A glutamate on an exposed strand lies beside a pair of prolines and a lysine-rich stretch in the target, a gamma-glutamylcyclotransferase AIG2-like domain-containing protein, possibly represented here by one domain. The binder is a nanobody. All structures and binding changes are computational predictions, with no measurement to confirm them.

Target: MEKRYYIAYGSNLNIRQMRMRCPSARIIGTAEIPGYGLLFKGSRTGSYLTIEPKEGVSVPVAVWETTEEDEAALDRYEGFPAFYYKAEMKLPIKGIRSGKIRSRKVYGYIMHEDRPHGIPSGYYVRTCLEGYRNFGFDEKILLEAVADSRRYCHEK

Starting nanobody: QVQLQESGGGLVQAGGSLRLSCAASGRISSRTILGWYRQAPGKERELVATILTDGNTLYADSVRGRFTIARDNAKNTVYLQMNSLNPEDTAVYYCNAILYDRELRRLAEYWGQGTQVTVSS

Numbering runs sequentially along each chain rather than by an antibody scheme. In the starting model, the nanobody's CDR2 meets that glutamate, target E32, while CDR1 and CDR3 cover target P34 and its surroundings. Framework residues reach the target strands around P92 and I101. Each variant makes one nanobody substitution in the running best, initially the starting design, and is compared with it.

L58->K reads as a large predicted loss in affinity. The CDR2 leucine rests against target K94 and I101, whereas the lysine variant has no reliable pose. A positive charge probably suits neither the neighboring lysine nor the nonpolar isoleucine.

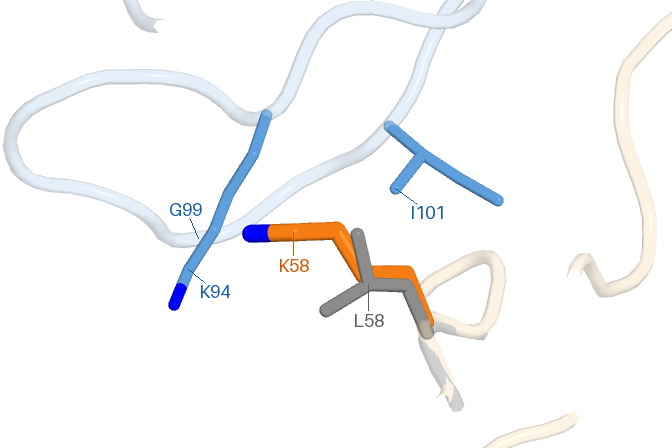
L58->K, overlaid on the earlier pose near target K94, G99 and I101, with the old side chain gray, the new one orange and target residues blue. Here and below, any dashes link polar atoms that lie close in one sampled model; only those that persist from model to model count as bonds in the text.

L52->I on the target is a severe predicted impairment. This CDR2 leucine lies against target E32, and with isoleucine the complex cannot be modelled confidently. The two are isomers, so branching next to the backbone may be the difficulty.

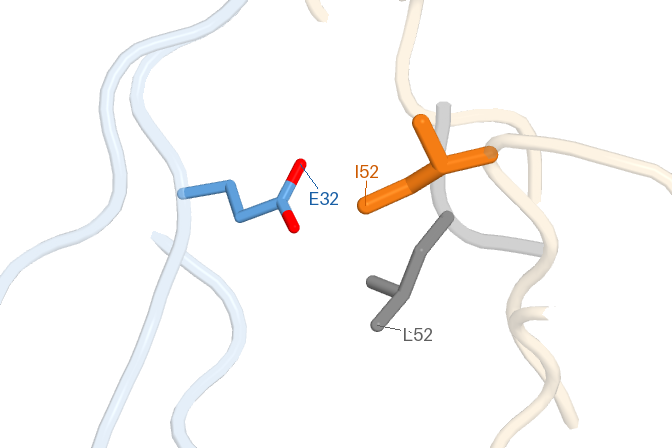
L52->I beside target E32.

Variant L58->F, assessed against the target, shows a predicted loss in affinity. Phenylalanine retains leucine's contacts with target K94 and I101, but nanobody L47 leaves target P92 and nanobody L52 leaves target E32. The larger ring may displace its neighbors.

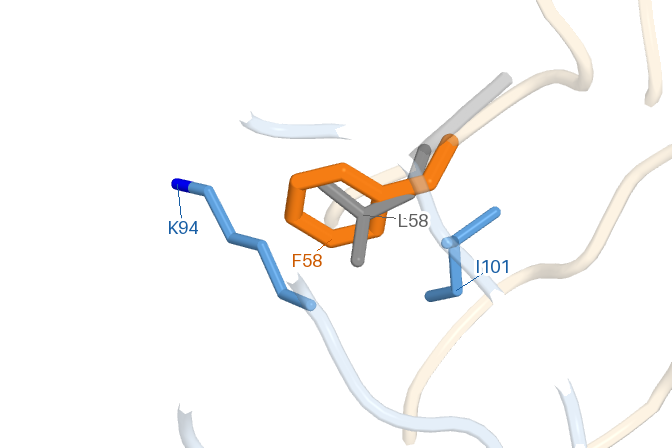
L58->F with target K94 and I101.

For I98->M, the prediction is much weaker binding. The CDR3 isoleucine contacts target L91, and methionine yields no dependable pose. Both are hydrophobic, which suggests that a compact, branched shape matters here.

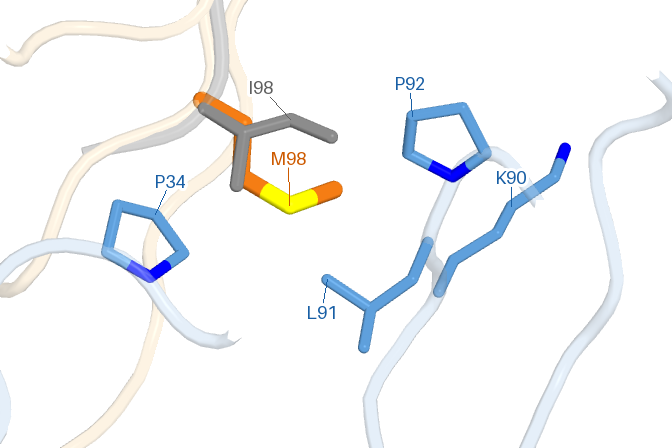
I98->M, overlaid on the earlier pose near target P34, L91 and P92.

R102->Y is a predicted improvement and joins the running best. In CDR3, a salt bridge to target E55 gives way to a hydrogen bond with the same residue. An exposed ion pair often contributes little in water, and the less flexible tyrosine may be easier to hold against this loop.

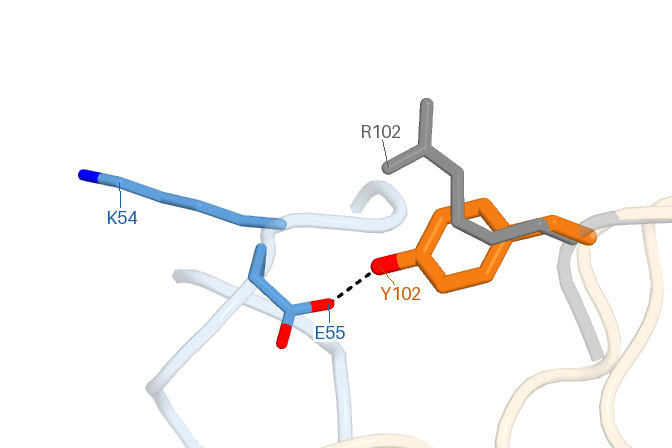
R102->Y with target K54 and E55.

Variant T53->Q shows a large computed loss in affinity. The CDR2 threonine hydrogen-bonds to target E32 and S58, adds a backbone bond to E32, and touches target P34. Glutamine gives no trustworthy pose, plausibly because its polar group extends too far for this close network.

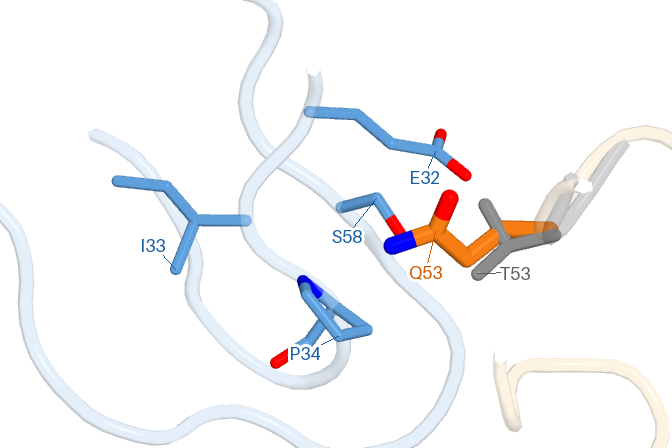
T53->Q, overlaid on the earlier pose near target E32, P34 and S58.

The modelled result for L52->R is a steep drop in affinity. Arginine keeps leucine's contact with target E32 and adds a salt bridge, while CDR1 gains contacts with target E55 and P34. However, nanobody T53 loses its backbone bond to E32, nanobody I33 leaves E32, and nanobody L47 leaves target P92. As with isoleucine, departing from leucine's shape appears to disturb the surrounding fit.

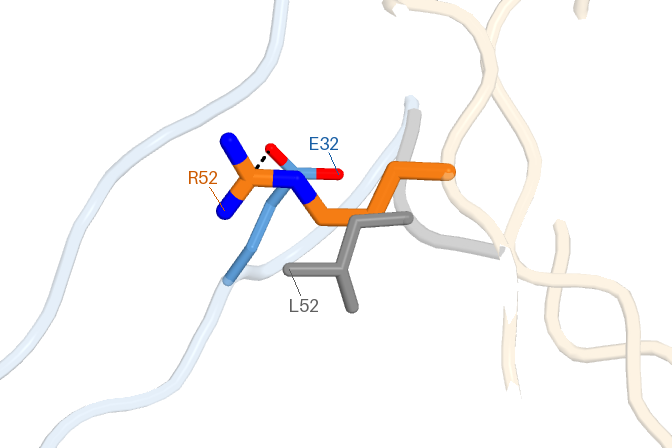
L52->R beside target E32.

T50->S on the target is a predicted impairment. Both side chains at this CDR2 position only graze target P92, so the contacts do not explain the result.

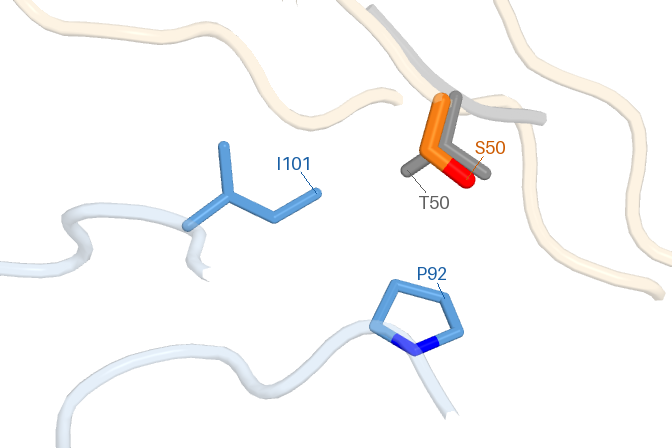
T50->S near target P92 and I101.

Variant I33->V shows a large predicted loss in affinity. The CDR1 isoleucine spans target E32, P34 and P92, and valine leaves the pose uncertain. Being one carbon shorter, it may fail to fill the space between them.

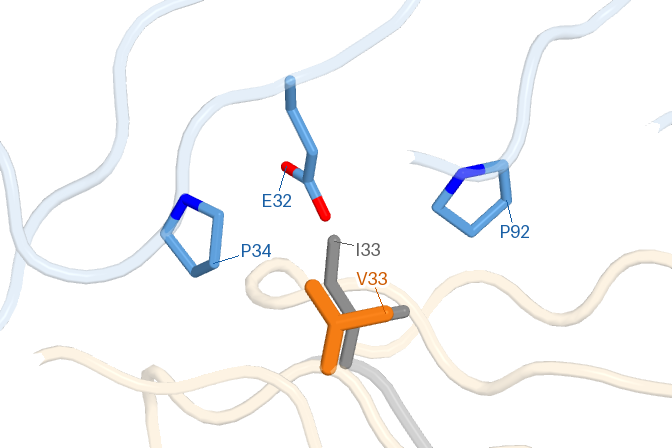
I33->V among target E32, P34 and P92.

Y100->F reads as weaker predicted binding. Either ring at this CDR3 position lies against target Y36 and P53, and nanobody Y102 even gains packing against target E55. The hydroxyl seems useful, although no hydrogen bond to the target accounts for it.

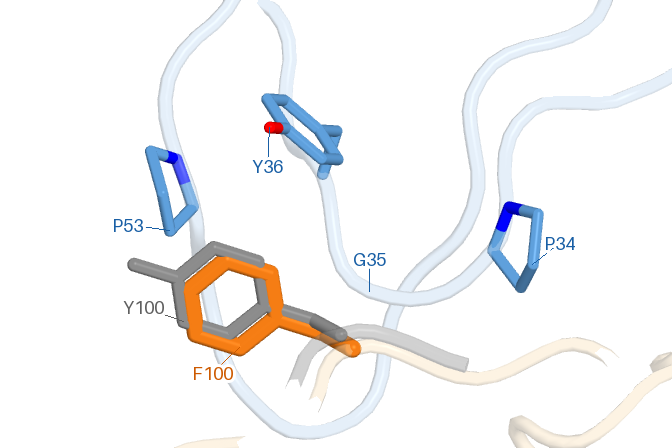
Y100->F with target Y36 and P53.

E109->K is a severe predicted impairment. The CDR3 glutamate only brushes target K90, yet the reversed charge produces no credible pose. Repulsion between the lysines is a reasonable inference.

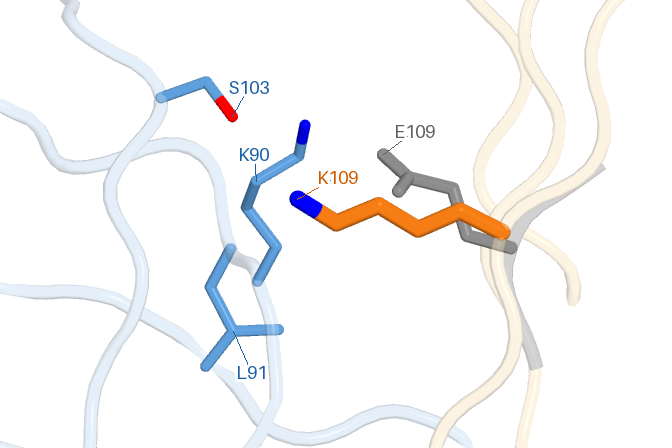
E109->K, overlaid on the earlier pose near target K90.

Variant R31->D shows a predicted gain in affinity and is carried forward alongside Y102. The CDR1 aspartate preserves arginine's hydrogen bond to the backbone of target G56, while its packing moves from target G56 and V57 to G35 and G56. Nanobody Y102 also settles against target E55. A short side chain may nestle better against these glycines, which leave the backbone accessible.

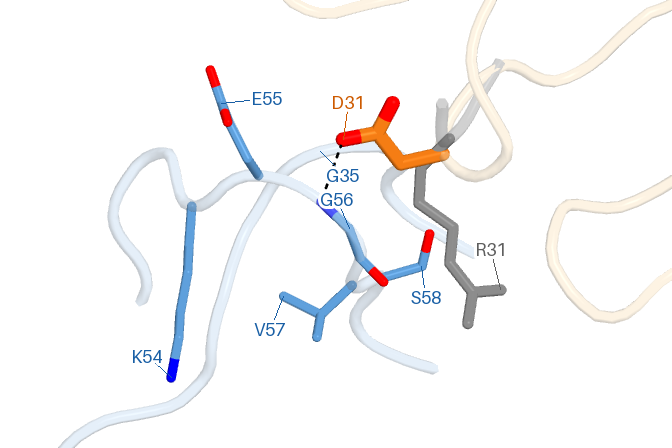
R31->D with target G35, G56 and V57.

For D54->S, the prediction is tighter binding, and the running best adopts it. The CDR2 aspartate has no stable target contact, whereas serine hydrogen-bonds to target E32 through both backbone and side chain. Nanobody T53 gives up its packing on E32 but keeps its hydrogen bonds. Replacing a like charge with a donor probably lets the loop engage the glutamate more fully.

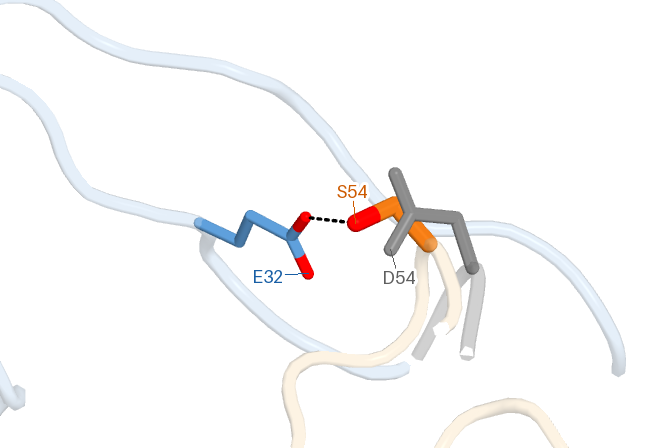
D54->S beside target E32.

T53->L on the target is a large predicted impairment. Leucine keeps the backbone bond to target E32 and the packing on target P34 and S58, but cannot make threonine's side-chain hydrogen bonds. Nanobody I33 leaves E32 and nanobody I98 leaves P34, though nanobody D61 gains a salt bridge to target K100. Together with the glutamine result, this suggests a need for a small hydroxyl-bearing residue.

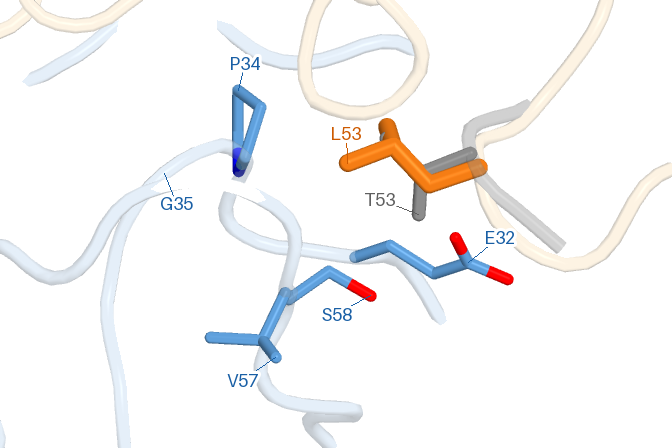
T53->L with target E32, P34 and S58.

Variant T57->I shows essentially no predicted change in affinity and is not retained. Neither side chain at this CDR2 position engages the target consistently, and nanobody I33 loses its contact with target E32 without evident cost.

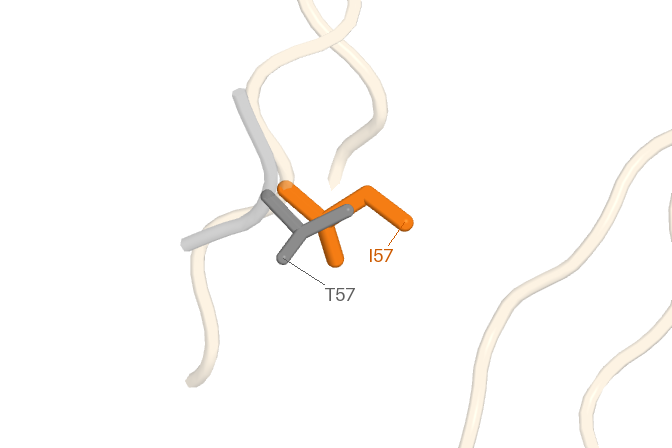
T57->I, with no target residue close enough to draw.

The reversion D31->R reads as a predicted loss in affinity. Arginine still bonds to the target G56 backbone but trades target G35 for V57. Nanobody I33, I98 and Y102 lose contact with target E32, P34 and P53, respectively. The preference for aspartate thus persists with nanobody S54 present.

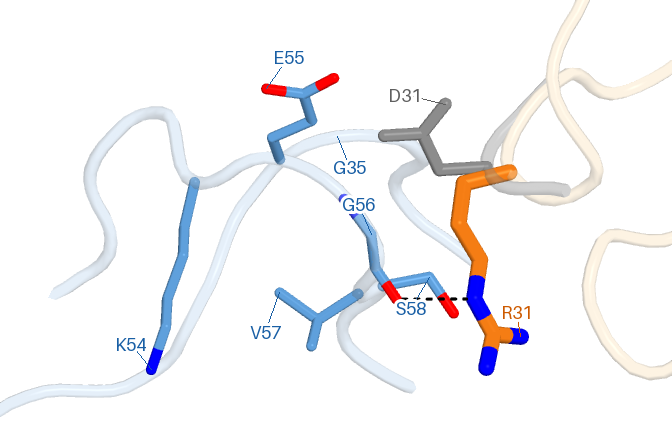
D31->R with target G35, G56 and V57.

Y100->L is a predicted impairment. Leucine still reaches target Y36 and P53, and nanobody L107 gains contact with Y36, but nanobody I33 leaves target E32 and nanobody I98 leaves target P34. With phenylalanine also falling short, nonpolar contact alone seems insufficient to replace tyrosine.

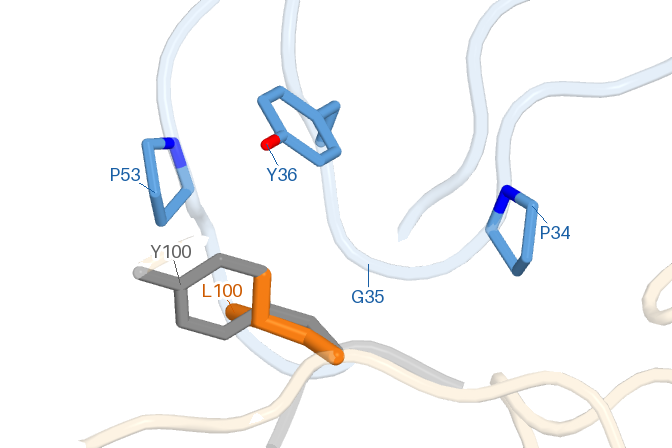
Y100->L with target Y36 and P53.

The best design overall is R31->D/D54->S/R102->Y. It has a confidently modelled interface and is predicted to bind far better than the starting nanobody.

Final nanobody: QVQLQESGGGLVQAGGSLRLSCAASGRISSDTILGWYRQAPGKERELVATILTSGNTLYADSVRGRFTIARDNAKNTVYLQMNSLNPEDTAVYYCNAILYDYELRRLAEYWGQGTQVTVSS

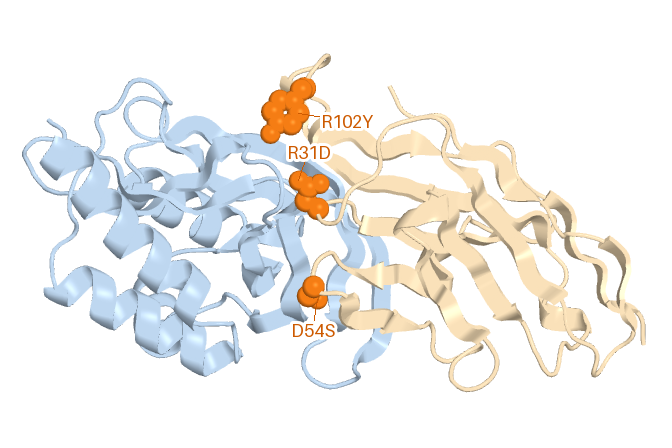
The final complex, with the target pale blue, the nanobody pale orange and the side chains changed by R31->D/D54->S/R102->Y as orange spheres.

The predictions favor a binder that surrounds target E32 with small hydrogen-bond donors, supplied by nanobody T53 and S54, with leucine alongside at position 52. They also favor closely fitted aliphatic residues: nanobody I33 and I98 over target P34 and P92, and nanobody L58 against target K94 and I101. Framework Y37 and L47 extend this surface, although neither is varied here.

Around the target's loops, the models prefer a short aspartate at nanobody position 31 against target G35 and G56, and tyrosines at nanobody positions 100 and 102 against target Y36, P53 and E55. Nanobody E109, which forms a salt bridge with target K90 in the final model, is best kept acidic. Threonine is preferred to serine at nanobody position 50, while position 57 tolerates isoleucine.

The predictions argue against placing lysine opposite target K90 or K94, leaving an acid at nanobody position 54, or putting larger side chains at position 53. Even conservative exchanges among the fitted hydrophobic residues carry a predicted cost, and an added salt bridge is not expected to help if the surrounding contacts are lost.